Client: The target is an archaeal VapC family toxin from a type II toxin-antitoxin system.

Target sequence: MPYVYDTYAVLEYLSGNRRYARYFEEDYGFLTVLNLMEVYYAVLTRFGEEAAEEAYSAAATFLLEFGEEDVKEAMKLRFKLRRRGLNISYADALGYHLSLKLKVKFLTGDIVFKGLENVKFVR

Starting nanobody sequence: EVQLVESGGGLVQPGGSLTLSCAASGFTFSLYIMAWYRQAPGKKRELVAYIRGPGKTFYMKSVKGRFTISRDNAKNSVYLQMNSLRAEDTAVYYCAAVRLGIDEEYWGQGTLVTVSS

Predicted starting complex, target first:
Amino acid sequence: MPYVYDTYAVLEYLSGNRRYARYFEEDYGFLTVLNLMEVYYAVLTRFGEEAAEEAYSAAATFLLEFGEEDVKEAMKLRFKLRRRGLNISYADALGYHLSLKLKVKFLTGDIVFKGLENVKFVR
Amino acid sequence: EVQLVESGGGLVQPGGSLTLSCAASGFTFSLYIMAWYRQAPGKKRELVAYIRGPGKTFYMKSVKGRFTISRDNAKNSVYLQMNSLRAEDTAVYYCAAVRLGIDEEYWGQGTLVTVSS
Repeated sequence: MPYVYDTYAVLEYLSGNRRYARYFEEDYGFLTVLNLMEVYYAVLTRFGEEAAEEAYSAAATFLLEFGEEDVKEAMKLRFKLRRRGLNISYADALGYHLSLKLKVKFLTGDIVFKGLENVKFVR
Repeated sequence: EVQLVESGGGLVQPGGSLTLSCAASGFTFSLYIMAWYRQAPGKKRELVAYIRGPGKTFYMKSVKGRFTISRDNAKNSVYLQMNSLRAEDTAVYYCAAVRLGIDEEYWGQGTLVTVSS
């Protein structure tokens, strides 16, 4: 069953957290260029450009394209959640929106998402 | 408390070999990327190699084929086998633990490697 990945899940998998292994190795999933941006930066700042290129290429195999309407819907979703006291990043808002649109679960370890619909919470 | 303790540094001739060790405590070792960095006099600290919790490795081009990183998750230890040493490998070598998902890093105190005739 496919998932939409948050950046935290990707970074934990890359670090070696085996709780995430099945979602990347046995299951399949999607992420966006915003997730790739965050992954690249996280690896770049710790391990430099060569390592960051490797991580980016690996994560890019899950890349899902999105359109202008996805951007607008994701930001409206973020606005709604923020008014409920739930503060999520732009990348998570886009990923969560896409998960709802595609009817696949949003894989996340961020406690903000625990209890929201359509979420696979792993911590 | 988190501790990373390097050992194994010393003086070695060009072409020689040396093994560095780093003993870790105070965190769940298997969740962290373990890495070796080095800093030569007057230079910025640079990555040498890293190894993920399950064992996948990465090496900078300058050391690939000469250096081997390994880890023993049962002993909470990481090692750097350095072969075919060159003068430019002279540096203080640091052990580091990195967990990307929570943006955590820990550093050891360093161990000096001198490659000289």

Consultant: All structures and binding effects discussed here are predictions, not measurements.

Client: How does the nanobody fare with Gly101Lys + Asp103Gln in CDR3?

Consultant: It is a far poorer predicted binder than the start, which remains the running best. Originally, the Gly101 backbone hydrogen-bonds to target Glu12, and Asp103 makes a salt bridge and a backbone hydrogen bond with target Arg46. The candidate cannot be placed reliably on the target. Added bulk or lost negative charge could be responsible.

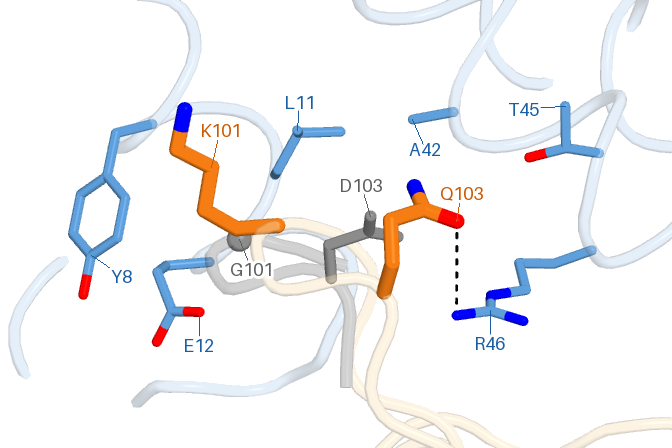
Gly101Lys + Asp103Gln near target Tyr8, Glu12 and Arg46, with old side chains gray, new ones orange and target residues blue. Here and below, any dashes link polar atoms that lie close in one sampled model; the text goes by what most predictions agree on, which may be fewer bonds.

Client: What about Gly101Ser + Glu105Asp in the same loop?

Consultant: The predicted effect is strongly positive, making this the running best. Where glycine offers only a backbone hydrogen bond, Ser101 both hydrogen-bonds to Glu12 and rests against Tyr8 and Glu12 on a target helix. The shorter Asp105 keeps the salt bridge to target Arg46, and binder Leu100 gains contacts with target Leu14 and Val43. Neither mutation can take the credit alone.

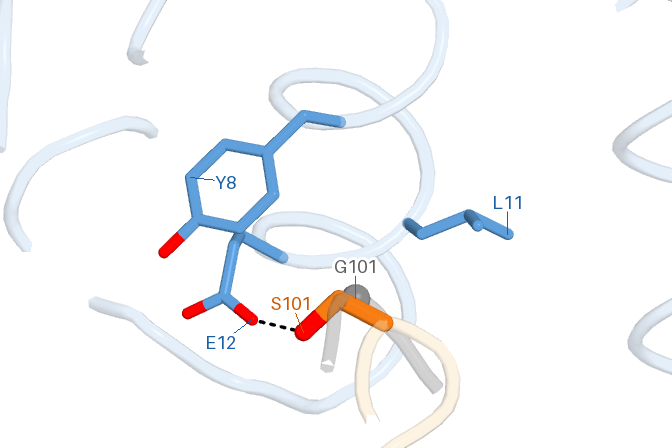
Gly101Ser beside target Tyr8, Leu11 and Glu12.

Client: With both carried forward, what does Ala35Leu in CDR1 do?

Consultant: It is expected to hurt badly. Ala35 only grazes target Phe47, and with leucine no dependable complex emerges. There is probably too little room for a larger side chain.

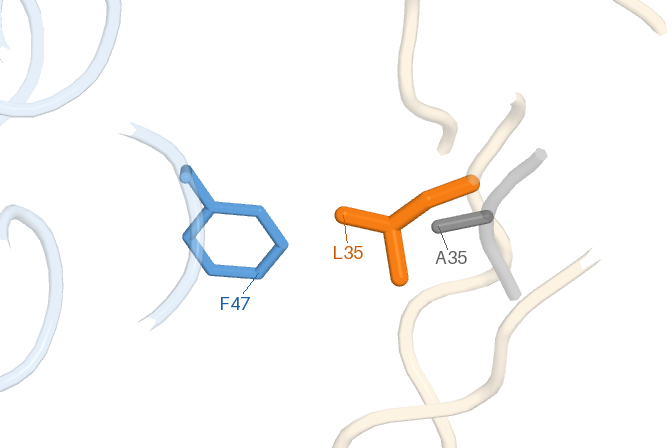
Ala35Leu near target Phe47.

Client: And Ser101Lys in CDR3?

Consultant: That is far inferior to the running best by the score. Lysine still lies against target Tyr8 and Glu12, but its hydrogen bond goes to Tyr8 instead of Glu12. No salt bridge appears despite the nearby acid, suggesting that a small hydroxyl group fits better than a long, positive side chain.

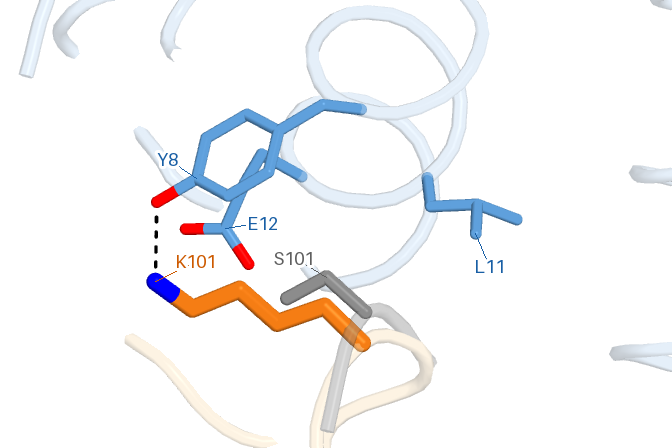
Ser101Lys beside target Tyr8, Leu11 and Glu12.

Client: What happens with Arg99Glu, also in CDR3?

Consultant: It is predicted to weaken binding sharply. Arg99 forms a salt bridge with target Glu12, whereas the glutamate candidate has no trustworthy bound arrangement. Reversing the charge likely turns attraction into repulsion.

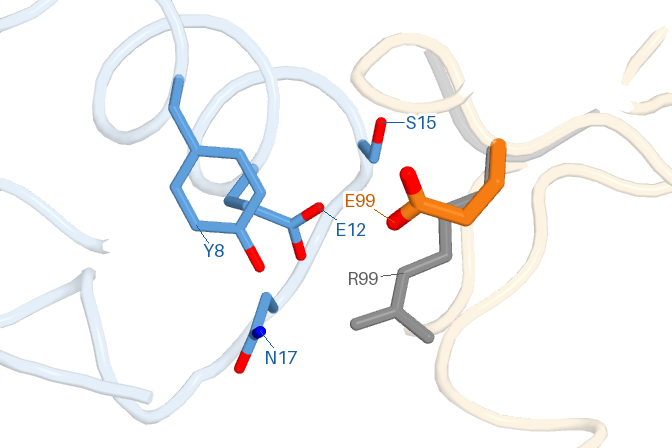
Arg99Glu with target Tyr8, Glu12, Ser15 and Asn17.

Client: How about Ile33Asn + Asp103Asn, in CDR1 and CDR3?

Consultant: The predicted effect is strongly negative, and the binding geometry becomes uncertain. In the running best, Ile33 sits against target Ser15 and Phe47, while Asp103 hardly reaches target Arg46. Losing a hydrophobic partner for that phenyl ring is a plausible cause, though the pair does not isolate it.

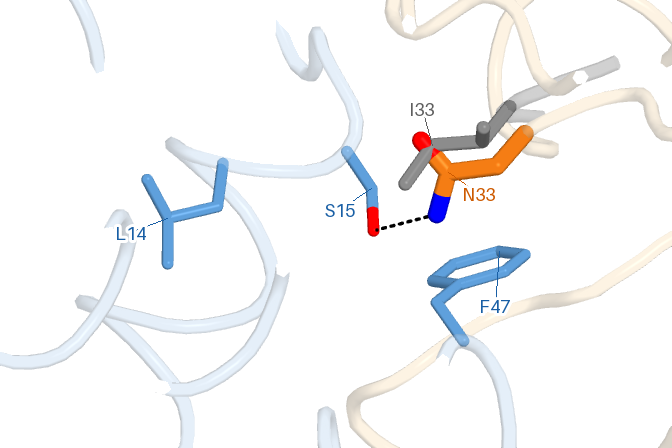
Ile33Asn near target Leu14, Ser15 and Phe47.

Client: What does Asp105Tyr do in CDR3?

Consultant: It makes a much poorer predicted binder. Tyrosine still touches target Arg46 but cannot replace aspartate's salt bridge, and binder Leu100 loses its backbone hydrogen bond to target Ser15. Other contacts appear, yet they seem not to make up for the missing charge.

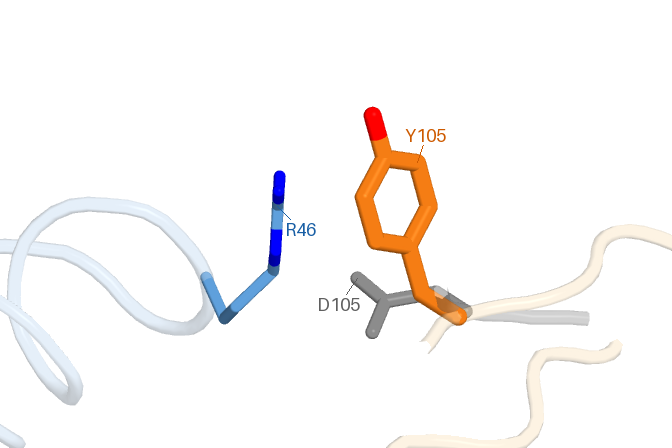
Asp105Tyr beside target Arg46.

Client: And Phe58Tyr + Val98Trp, in CDR2 and CDR3?

Consultant: This pair is expected to hurt greatly. Phe58 lies along the target helix at Glu50, Ala51 and Glu54, and Val98 meets target Arg46 and Phe47. With both enlarged, no convincing complex is predicted. Tryptophan may crowd the interface, but the added tyrosine hydroxyl could also contribute.

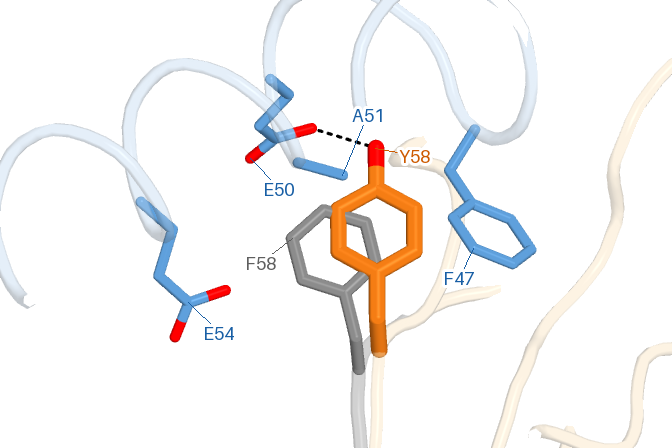
Phe58Tyr with target Phe47, Glu50, Ala51 and Glu54.

Client: Where does Arg52Tyr + Ile102Thr stand?

Consultant: By the score, it is far inferior. In CDR2, Tyr52 still touches target Leu14 but lacks arginine's hydrogen bond to that residue's backbone. In CDR3, Thr102 keeps the backbone hydrogen bond to target Arg46. The lost bond may matter, as may lost packing by binder Tyr37 and Leu100.

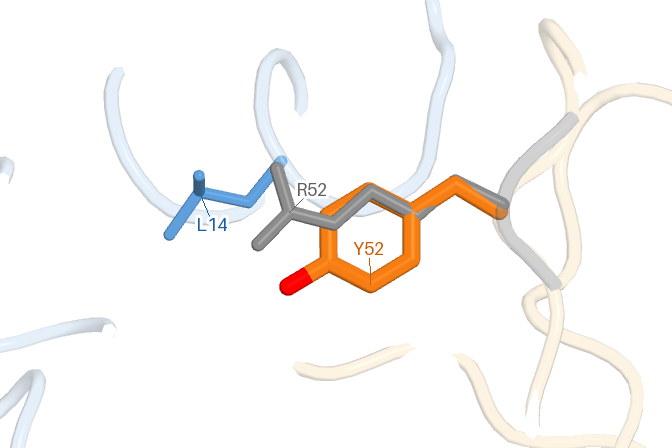
Arg52Tyr beside target Leu14.

Client: What about Gly53Leu in CDR2?

Consultant: It is predicted to strengthen binding and joins the running best. Glycine only skims target Ser15 and Gly16, while leucine settles against Gly16 in the target loop. Binder Arg52 gains contact with target Ser15, and binder Pro54 shifts from target Gly16 to Arg18. Leucine probably covers surface that glycine leaves open.

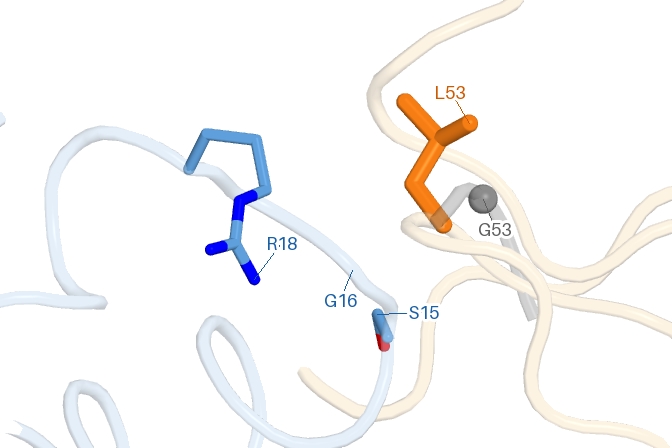
Gly53Leu near target Ser15, Gly16 and Arg18.

Client: How does Phe58Asn in CDR2 compare with that?

Consultant: Its predicted effect is negative. The phenyl ring rests on target Glu50 and Ala51, whereas asparagine merely brushes target Glu54. A small polar group apparently covers this helix less well than a broad ring.

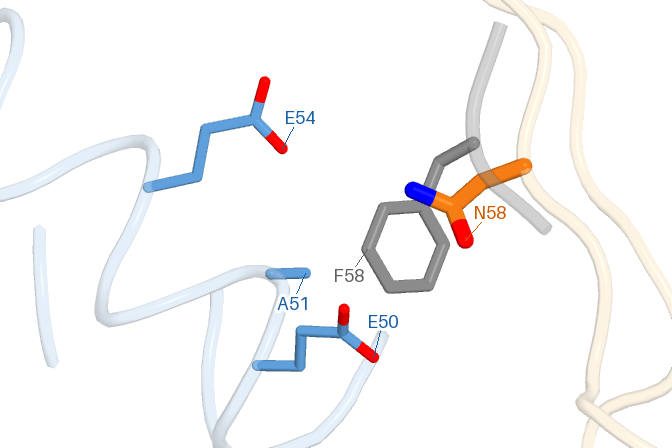
Phe58Asn with target Glu50, Ala51 and Glu54.

Client: And Arg99Lys + Ile102Val in CDR3?

Consultant: That candidate is a far poorer predicted binder. Lys99 retains the salt bridge to target Glu12, and Val102 retains the backbone hydrogen bond to target Arg46. Another backbone bond to Arg46 is lost at binder Leu100, but one appears at Lys99. These contacts do not explain so large a drop.

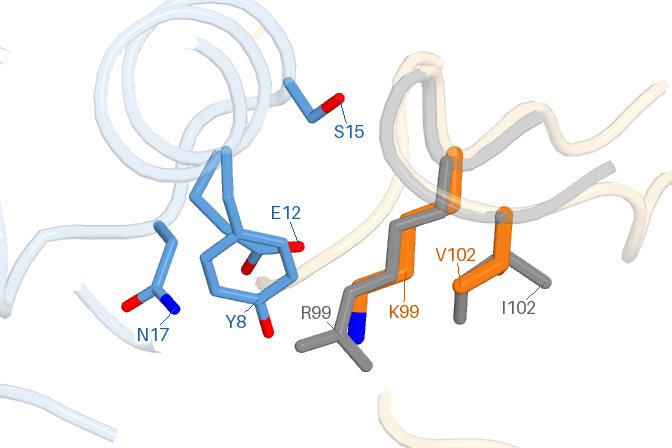
Arg99Lys + Ile102Val near target Tyr8, Glu12, Ser15 and Asn17.

Client: What does Pro54Asp in CDR2 do?

Consultant: It is expected to help, and this candidate becomes the running best. Proline touches target Arg18, while aspartate sits against target Gly16. The neighboring binder Leu53 now spans target Ser15, Gly16 and Asn17, with a backbone-to-backbone hydrogen bond to Ser15. Aspartate makes no salt bridge, so the benefit may come from letting the loop settle without proline's rigid ring.

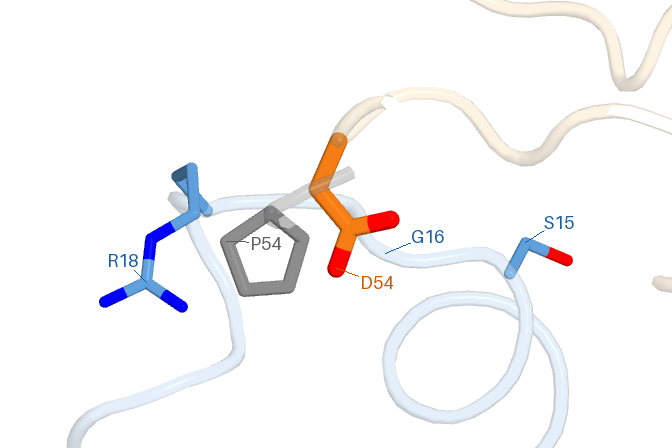
Pro54Asp near target Ser15, Gly16 and Arg18.

Client: What if those positions change to Leu53Tyr + Asp54Ile?

Consultant: Binding is predicted to weaken greatly. Tyr53 gives up leucine's packing and backbone hydrogen bond, and scarcely reaches target Arg18. Ile54 also contacts Arg18, in place of target Gly16. Together they seem to disturb the close fit between CDR2 and the target loop.

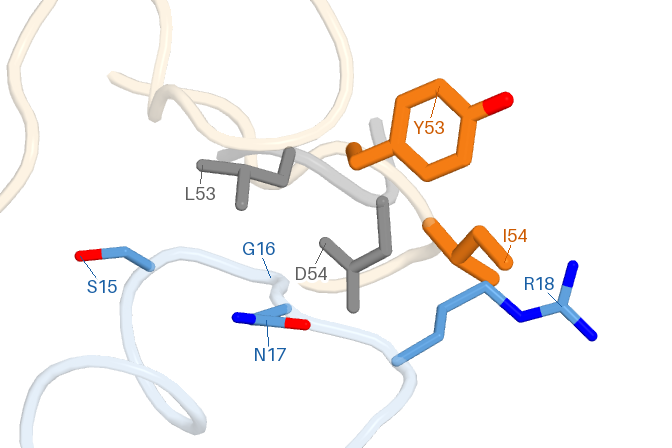
Leu53Tyr + Asp54Ile with target Ser15, Gly16, Asn17 and Arg18.

Client: How about Tyr50His + Leu100Ile, in CDR2 and CDR3?

Consultant: It is inferior to the running best by the score. His50 keeps tyrosine's contact with target Phe47. Leu100 reaches across the target's helices to Leu11, Val43, Arg46 and Phe47, while isoleucine misses Val43, though it adds a backbone hydrogen bond to Arg46. Its different branching may fit less well, but histidine could share the blame.

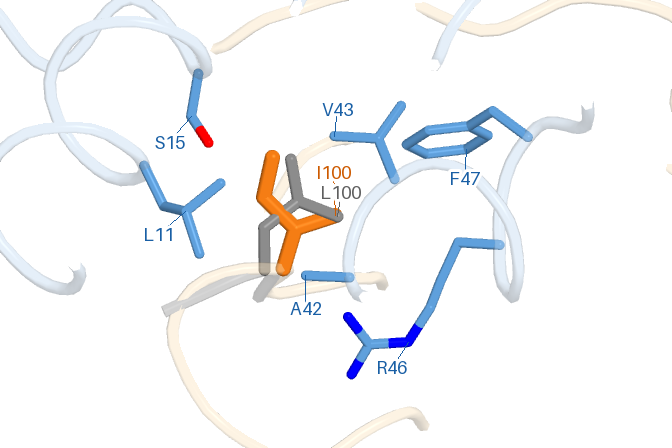
Leu100Ile among target Leu11, Val43, Arg46 and Phe47.

Client: And Tyr50Leu by itself?

Consultant: The predicted effect is about neutral, so the running best keeps tyrosine. Leucine likewise rests on target Phe47, and the binder's framework Tyr37 regains contact with that ring. Position 50 therefore seems not to require an aromatic side chain.

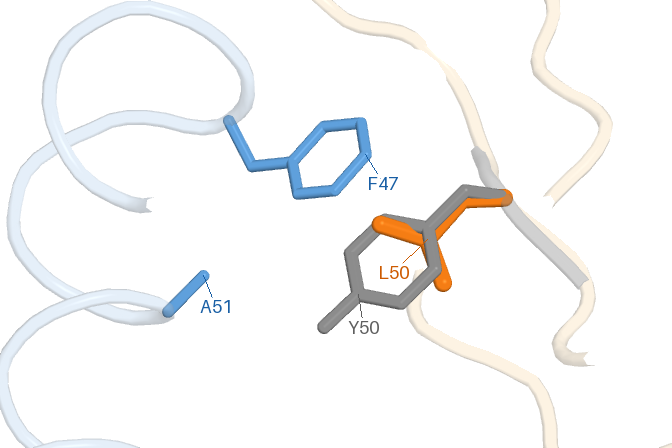
Tyr50Leu near target Phe47 and Ala51.

Client: What does Arg52Tyr do alone?

Consultant: It is expected to hurt. Tyrosine preserves the contact with target Ser15 but again loses the hydrogen bond to the backbone of target Leu14. This supports a role for arginine, whose long, flexible side chain is well suited to reaching a backbone carbonyl near a helix end.

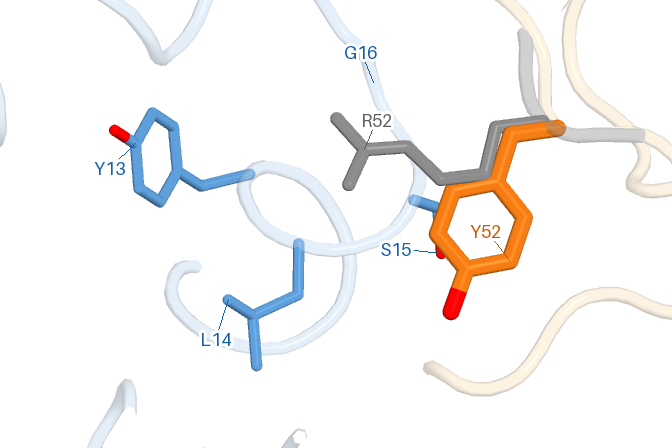
Arg52Tyr with target Tyr13, Leu14, Ser15 and Gly16.

Client: How does Asp54Ser + Arg99Glu fare?

Consultant: The predicted effect is heavily negative. Ser54 keeps only a faint touch on the target loop where aspartate meets Gly16, and binder Arg52 loses its hydrogen bond to target Leu14. Arg99's hydrogen bond to target Tyr8 and salt bridge to target Glu12 disappear, leaving Glu99 close to a like charge. Repulsion would fit the result for Arg99Glu alone.

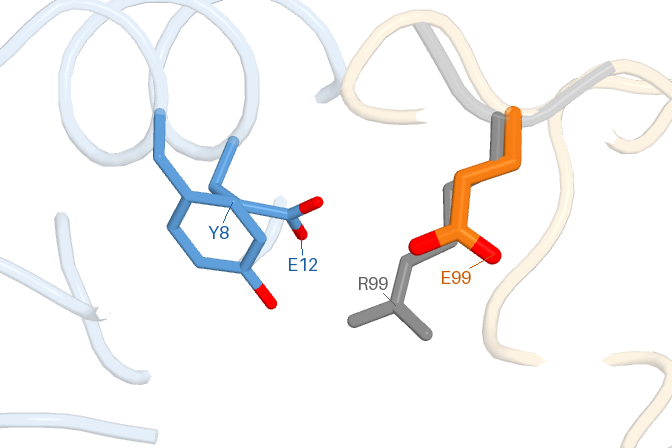
Arg99Glu beside target Tyr8 and Glu12.

Client: And Tyr50Ile + Leu100Asp?

Consultant: This is a much poorer predicted binder than the running best. Ile50 still meets target Phe47. Asp100 touches target Leu11 and Arg46 but loses leucine's contacts with Val43 and Phe47, and binder Ile102 loses its backbone hydrogen bond to Arg46. Placing a charge in this largely hydrophobic patch is probably costly, although isoleucine's share is unknown.

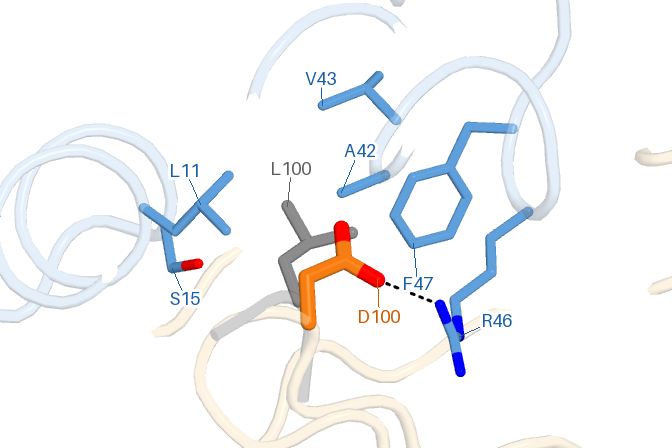
Leu100Asp among target Leu11, Val43, Arg46 and Phe47.

Client: Which candidate is best overall?

Consultant: The one carrying Gly53Leu + Pro54Asp + Gly101Ser + Glu105Asp. It is a far better predicted binder than the start, and its interface is modelled with confidence.

Its sequence: EVQLVESGGGLVQPGGSLTLSCAASGFTFSLYIMAWYRQAPGKKRELVAYIRLDGKTFYMKSVKGRFTISRDNAKNSVYLQMNSLRAEDTAVYYCAAVRLSIDEDYWGQGTLVTVSS

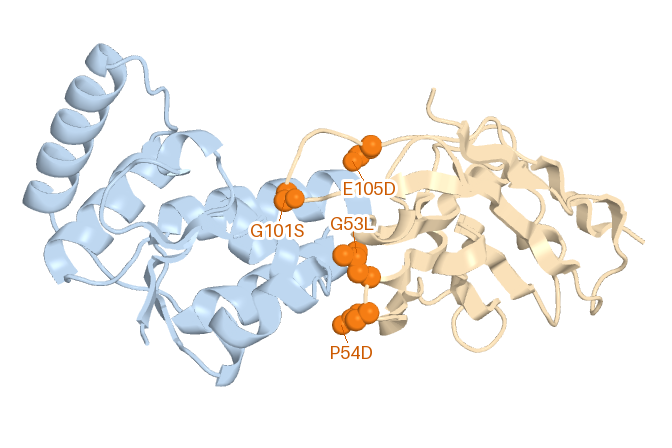
The whole final complex, with the target pale blue, the binder pale orange and the side chains that differ from the start as orange spheres.

Client: What does this target want from a binder?

Consultant: The predictions favor a hydrophobic center flanked by matched charges. In the center, binder Leu100 covers target Leu11, Val43 and Phe47, and binder Ile33, Leu47, Tyr50 and Val98 also gather around Phe47. Leucine does about as well as tyrosine at position 50. On the flanks, they favor arginine at binder position 99 opposite target Glu12, an acid at 105 opposite target Arg46, and a small side chain such as serine at 101.

In the binder's CDR2, they favor Arg52 for reaching the backbone of target Leu14, Leu53 and Asp54 for fitting against the loop around target Gly16, and Phe58 for covering target Glu50 and Ala51.

They disfavor an acid at binder position 99, lysine at 101, tyrosine at 52 or 105, asparagine at 58 and extra bulk at 35. Paired mutations also suggest, less directly, avoiding a polar side chain at 33, a very large one at 98 and a negative charge at 100. Even a conservative pair, Arg99Lys + Ile102Val, is predicted to weaken binding greatly, so keeping the same kinds of contact is no guarantee.